# A minibinder for a DUF4157 domain-containing protein

The target, a DUF4157 domain-containing protein from the Terrabacteria group: MAAIGEFFGEDFSRVRFLQMAAGSPAQHAGVLWAPRARAFAWSRNVLFPTGYETIYAGDAEWREENARTIAHELWHVLDFRRTGLIRWCWLYAREWRRHGLRKMRHAVHEVRAREAAAAFIKSEEFREARAKALSPQ

Our starting point, an 85-residue minibinder: MSIEDMSEEDKAEFLFTLLFLYMAVAADGDEEEIMKFIDTFDDPKEKKFAKKFVKELFPIMDKEDEKEAIKFVDKQIKEFMKLLN

Structure prediction before any mutation:
């Protein structure tokens, strides 16, 4: 997490990483919204529909695909800080109305988040932090 | 159970759900499909609140008034969560 904060120039130390309760309305909403999404940023939280243990816990977060997911969601947290969460949702819904929910992968908000995550994964900050975290010390 | 007795995790999940509903209504989503989703909620207090939230939101979205929508949603979240920042 600190490496993502260094790379984006933001403090994410107060972000919470949470598993959604099995069968909850939140879990169902996640499936309706983005059935292939592994996590959702929301306010100062990153919520995992089913994958907290396999994506975030322990050393799982240092696998490249998991780190990419986490960085993607933390980019949304930054976006919420700058836009305001409720206004962000209004703007997102305008894109949803325009494109349809199934084509939201093309929305500016999602494209930018994917680009930021891809840049982080290629960064020295990630490589150095991952090497240090996975050292057999 | 009261809103004030919800864990921080439960509050975060319900906020996610409410804002998903807000986006669905703002995106001109089908009211019948939205109400069917709410009918799947286990907690009758959450179900009742979510239905009222959606019913009041549709007329606001028909006006397409961003400021009124944001103010309404902010107020509803604060009343439900008491700690919305």
């Amino acid at each position: 997490m600190a490496a993502i904060g260094e790379f984006f120039g933001e403090d994410f130390s107060r972000v919470r990483f949470l598993q959604m309760a099995a069968g909850s309305p939140a879990q169902h909403a996640g499936v309706l919204w983005a059935p292939r999404a592994r996590a959702f940023a929301w306010s100062r939280n990153v919520l995992f529909p089913t994958g907290y243990e396999t994506i975030y816990a322990g050393d799982a977060e240092w696998r490249e695909e998991n780190a990419r997911t986490i960085a993607h969601e933390l980019w949304h947290v930054l976006d919420f800080r700058r836009t305001g969460l409720i206004r962000w949702c209004w703007l997102y819904a305008r894109e949803w109305r325009r494109h349809g929910l199934r084509k939201m992968r093309h929305a500016v908000h999602e494209v930018r988040a994917r680009e930021a995550a891809a840049a982080f994964i290629k960064s020295e900050e990630f490589r150095e932090a991952r090497a240090k975290a996975l050292s057999p010390q | 159970m009261s809103i004030e007795d919800m864990s921080e995790e439960d509050k975060a999940e319900f906020l996610f759900t409410l804002l998903f509903l807000y986006m669905a209504v703002a995106a001109d989503g089908d009211e019948e499909e939205i109400m069917k989703f709410i009918d799947t909620f286990d907690d009758p207090k959450e179900k009742k609140f979510a239905k009222k939230f959606v019913k009041e939101l549709f007329p606001i979205m028909d006006k397409e008034d961003e400021k009124e929508a944001i103010k309404f949603v902010d107020k509803q979240i604060k009343e439900f969560m008491k700690l919305l920042n």

Let's look at the site. The target offers an aromatic surface built around W33, F40, W42, W90 and W96, bordered by arginines 16, 87, 94 and 97. The binder lays its first helix across this surface, with helices 2 to 4 contributing along the sides. Nothing here comes from a binding experiment; every structure and effect is predicted. Each variant is built on, and compared with, the best design so far, which we call the template.

1. We begin with E8→R and A26→P in helix 1. Binder E8 grazes target R16, and binder A26 makes a backbone hydrogen bond to target R97. In the model, the pair appears detrimental to binding. The pose shifts, R8 finds no steady partner, and P26 merely rests against R97. Proline may distort the helix, and the new arginine may be repelled by target R16.

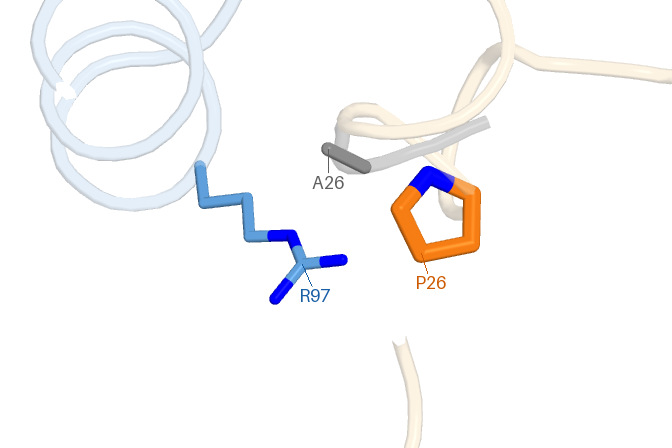
A26→P beside target R97, with the old binder laid onto the new pose; in close-ups, old side chains are gray, new ones orange and target residues blue. Only one of the repeated predictions is pictured each time, with dashes for its possible hydrogen bonds; only those that persist from model to model count as bonds in the text.

2. Next come F16→R and A27→W. Binder F16 nestles among target M20, W33, F40, W42 and L47, while A27 meets target A93, W96 and R97. We try both, and binding drops sharply, per model. No reliable pose emerges. Burying a charge in a greasy pocket is probably costly, and tryptophan may not fit in an alanine's space.

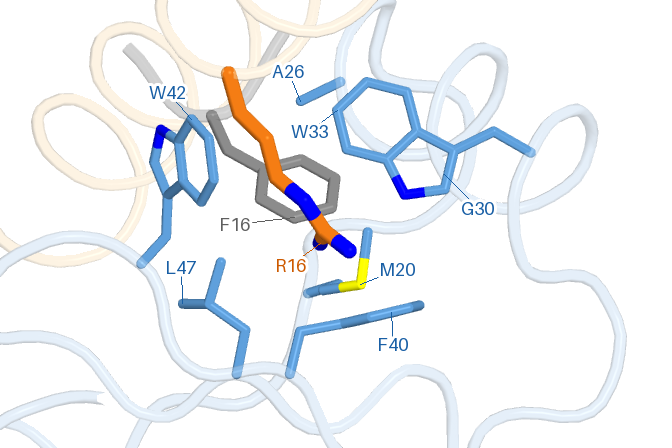
F16→R among target M20, A26, G30, W33, F40, W42 and L47.

3. M61→P and I77→T take us to helices 3 and 4, where M61 leans on target W90 and I77 brushes target I86. Introduced into the binder, they give a predicted affinity that is badly compromised. The model cannot place the binder with confidence. These modest contacts hardly explain that, so the damage may be to the binder's own fold.

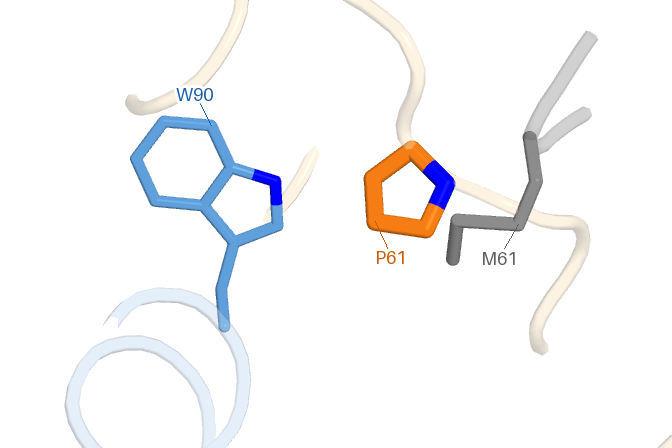
M61→P next to target W90.

4. Now consider M23→F with V73→W. Binder M23 reaches among target W33, W42, C89, Y92, A93 and W96, and V73 touches target I86. The expected effect on affinity is strongly detrimental. The pose becomes uncertain, perhaps because rigid rings crowd spaces that suit flexible methionine and compact valine.

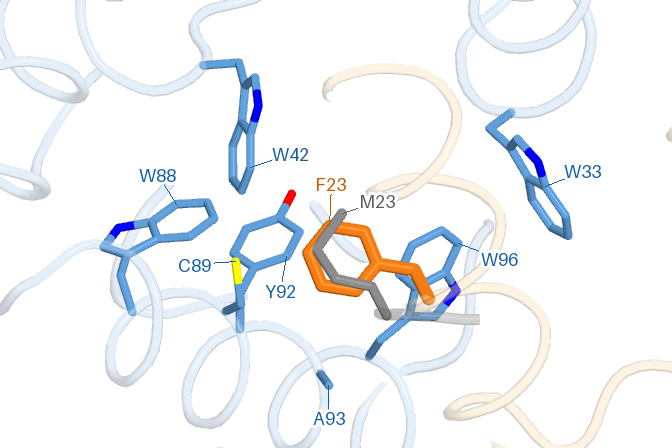
M23→F among target W33, W42, W88, C89, Y92, A93 and W96.

5. M23→Y revisits that pocket, alongside T17→W. Binder T17 lies against target P25 and hydrogen-bonds to the backbone of target A26. Compared with the template, this variant is predicted to reduce affinity greatly. There is no dependable complex to inspect, but excess bulk at either position is a plausible cause.

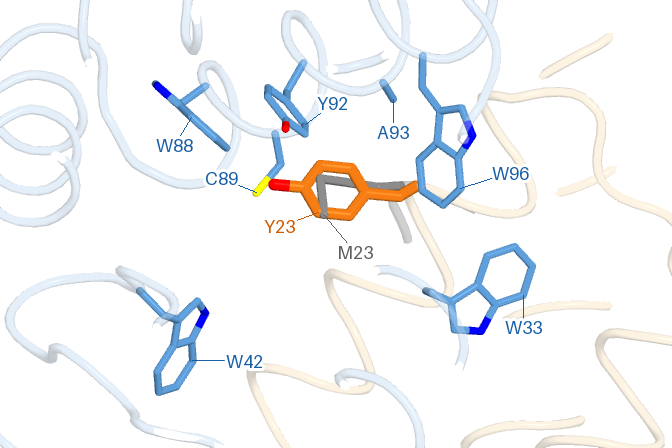
M23→Y among target W33, W42, W88, C89, Y92, A93 and W96.

6. Here we combine E13→W, A26→D, A27→P and F41→N. Binder E13 hydrogen-bonds to target S24 and the backbone of target A21; the two alanines sit by target R97, and F41 touches target P25. From the model, it seems that this set is highly unfavorable to binding. No convincing pose remains. Lost hydrogen bonds and a helical proline are both suspects, and we cannot separate them.

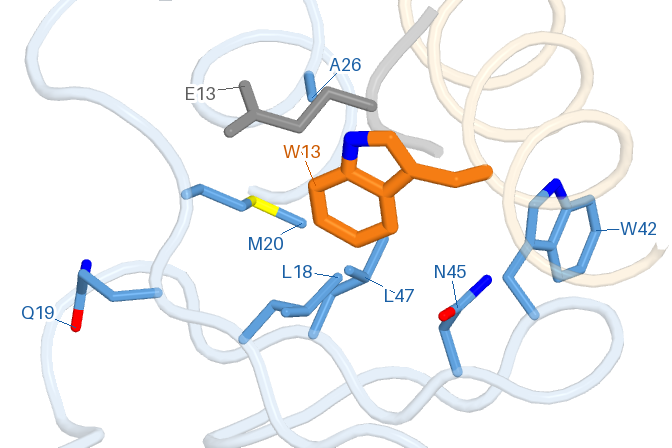
E13→W near target L18, Q19, M20, A26, W42, N45 and L47, with the variant laid onto the earlier design's pose.

7. Take T17→V with E64→D. Binder T17, you'll recall, contacts target P25 and A26, and E64, in a loop, forms a salt bridge with target R97. The pair appears beneficial to predicted binding. V17 gives up the hydrogen bond but packs against both P25 and A26, while D64 pairs with target R94. Valine, shaped like threonine but nonpolar, plausibly suits this hydrophobic patch, though either replacement could be responsible. Both enter the template.

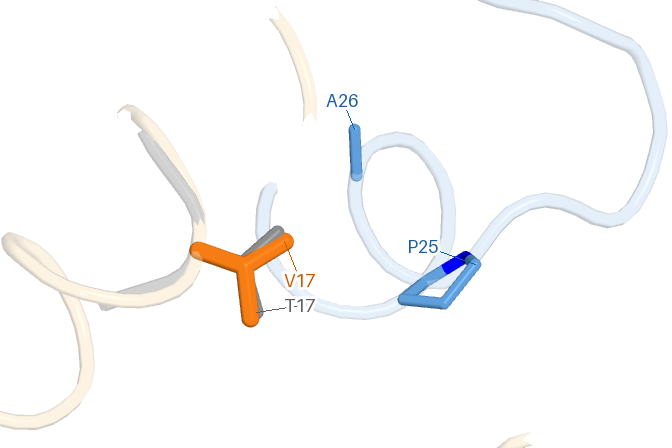
T17→V against target P25 and A26.

8. We turn to L19→M and Y22→R. Binder L19 contacts target W42, L85 and C89, and Y22 covers target I86, C89 and W90, with a hydrogen bond to the I86 backbone. Binding falls steeply, per model, and the binder has no trustworthy placement. Trading a ring for a charge on this nonpolar surface looks the likelier cause, although methionine may contribute.

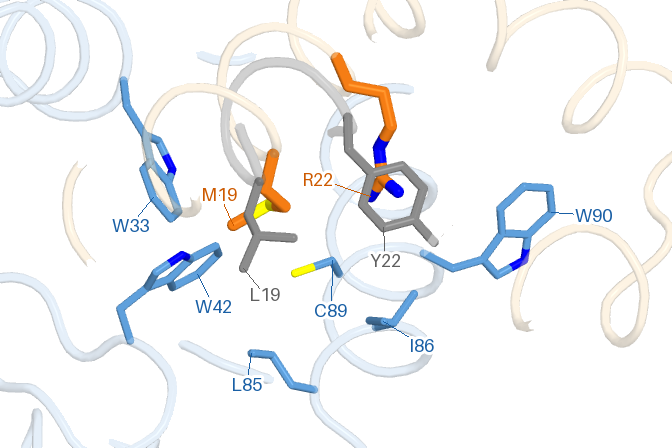
Y22→R and L19→M near target W33, W42, L85, I86, C89 and W90, with the variant laid onto the earlier design's pose.

9. A26→V and G29→V lie at the end of helix 1 and in the following loop. Binder A26 offers its backbone bond to target R97, and G29 has no steady contact. Together the replacements give a computed affinity that is improved. V26 keeps that bond and adds packing on target W90, A93 and R94, while V29 reaches target W96. The valines seem to fill unused space, and we carry both forward.

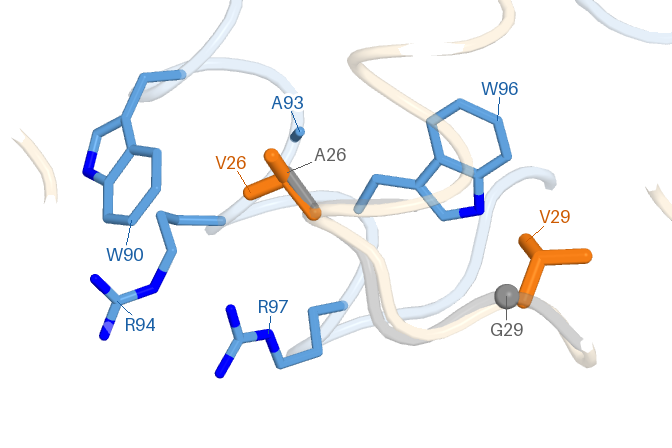
A26→V and G29→V beside target W90, A93, R94, W96 and R97.

10. Next are M23→W and D28→E. Binder M23 occupies its aromatic pocket, and D28 only skims target R97. The predicted effect on affinity is severely detrimental. E28 gains a salt bridge to R97, but W23 loses touch with target C89 and Y92, and binder F20, V26 and A27 each lose a contact. The large ring probably pries the helix away, consistent with the other aromatics tried here.

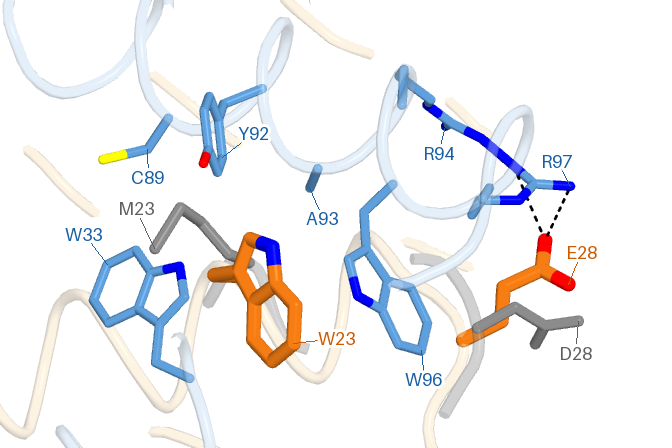
M23→W and D28→E with target W33, C89, Y92, A93, R94, W96 and R97.

11. Now we make F20→L and E66→S. Binder F20 spans target A29, L32, W33 and W96, while E66 pairs with target R87 and hydrogen-bonds to target W90. Relative to the template, these are predicted to weaken affinity considerably. L20 retains only W33, S66 only packs on W90, and binder F16 and M23 slip off W33. Both new side chains are probably too short to do the old jobs.

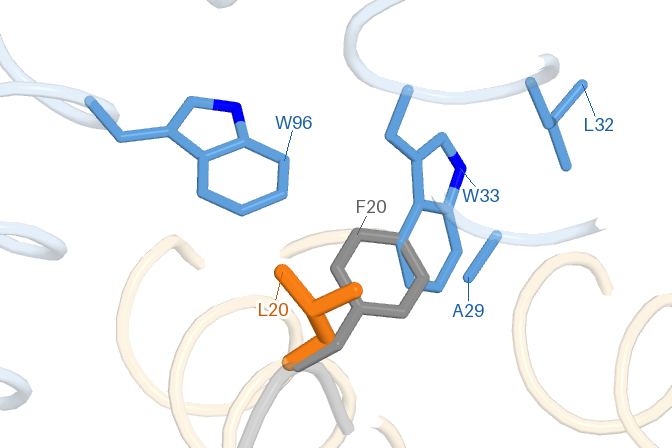
F20→L near target A29, L32, W33 and W96.

12. This variant carries A12→G, E13→S, E66→V and I77→R. Binder A12 lightly touches target L18, N45 and L47, I77 grazes target I86, and the glutamates make the polar contacts we have seen. The combination seems very unfavorable to modelled binding. The pose is unresolved. Removing both glutamates may strip away anchors, and glycine may loosen helix 1.

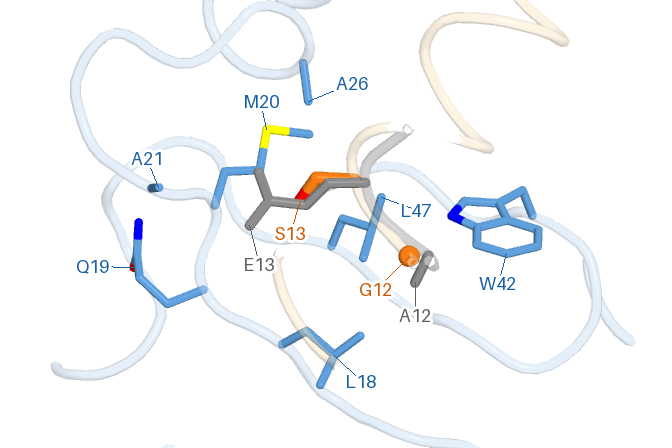
E13→S and A12→G near target L18, Q19, M20, A21, A26, W42 and L47.

13. Consider A24→V with D64→S. Binder A24 just reaches target W96, and D64 now bridges both target R94 and R97. The pair appears strongly detrimental to predicted binding. S64 has no lasting contact, and although V24 packs on W96, binder F20, M23 and V29 all lose that tryptophan. Valine may act as a wedge, while serine cannot replace the charge.

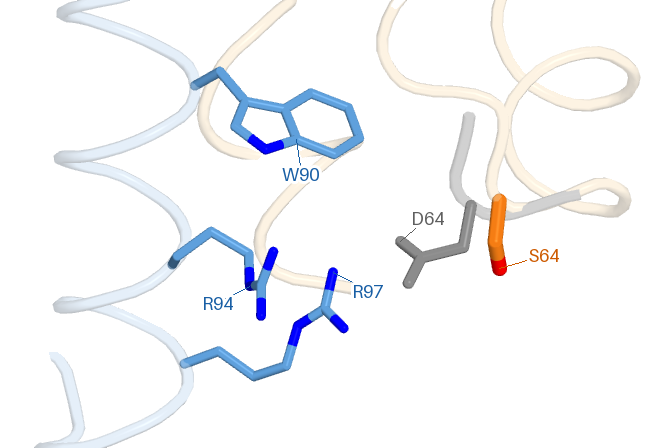
D64→S near target W90, R94 and R97.

14. E13→Y and F16→L change neighbors on helix 1: E13 bonds to the target's A21–S24 loop, and F16 fills the pocket by target F40. Binding drops heavily, per model. Y13 makes backbone hydrogen bonds to target Q19, M20 and A21, but L16 holds only target W42, and binder F20, A27 and F37 also shed contacts. An underfilled pocket likely outweighs anything the tyrosine adds.

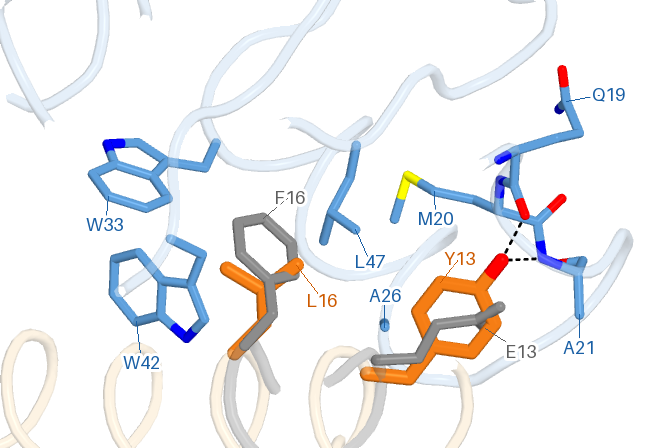
E13→Y and F16→L with target Q19, M20, A21, A26, W33, W42 and L47.

15. Then come L15→I and Y22→F. Binder L15 rests on target W42, and Y22 on target I86, C89 and W90. They give a predicted affinity that is essentially conserved. Both keep their packing partners, although the tyrosine's hydrogen bond disappears and binder A27 loses target A93. The ring therefore seems to matter more than its hydroxyl. The template stays unchanged.

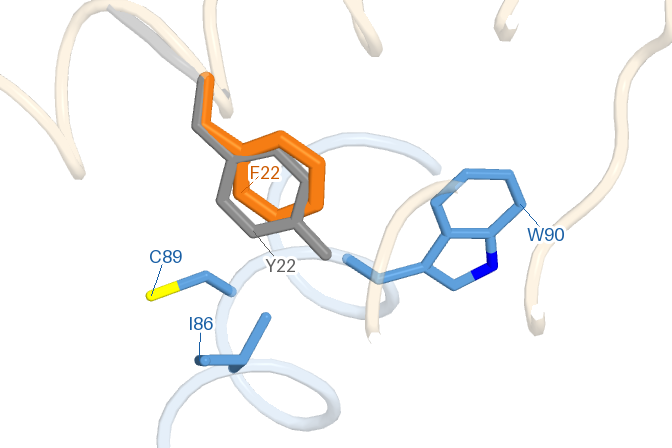
Y22→F against target I86, C89 and W90.

16. L15→I returns with E9→D, D42→E and K45→E. Binder L15 touches target W42, E9 lies against target L18, and D42 and K45 have no steady target partners. The expected effect on affinity is beneficial. D9 forms a salt bridge with target R16, I15 stays on W42, and E42 and E45 still make no stable contact; binder D74 loses target I86. The new bridge is a plausible explanation, though it is never tested alone. We keep all four.

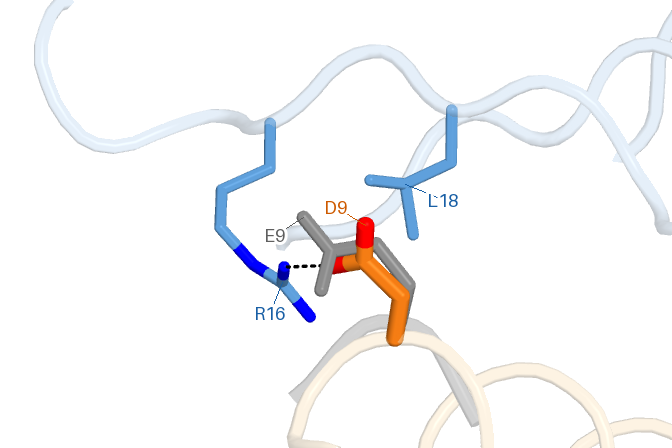
E9→D beside target R16 and L18.

That last variant is our best design overall, predicted to bind far better than the start, with a confidently modelled interface. It carries E9→D, L15→I, T17→V, A26→V, G29→V, D42→E, K45→E and E64→D.

Its sequence: MSIEDMSEDDKAEFIFVLLFLYMAVVADVDEEEIMKFIDTFEDPEEKKFAKKFVKELFPIMDKDDEKEAIKFVDKQIKEFMKLLN

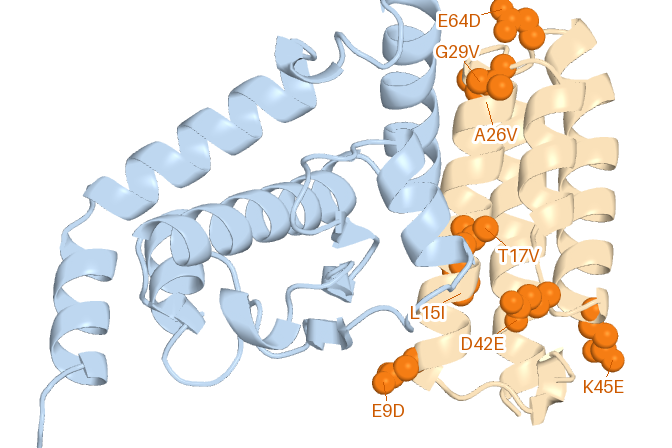
The final complex, with the target pale blue, the binder pale orange and side chains that differ from the start as orange spheres.

So what does this target want? Because replacements always come in groups, advice about single positions is inference. The predictions favor a hydrophobic face on binder helix 1: phenylalanine at 16 and 20, leucine at 19, an aromatic ring at 22 and flexible methionine at 23. Around that core, they favor compact valines at 17, 26 and 29, with alanines left at 24 and 27.

At the rim, they favor acidic binder residues: D9 for target R16, D64 for target R94 and R97, E66 for target R87, and E13 for the target's A21–S24 loop. They argue against helical prolines, positive charges on the hydrophobic face, large rings at 23, smaller side chains at 16 or 20, and loss of those acidic anchors.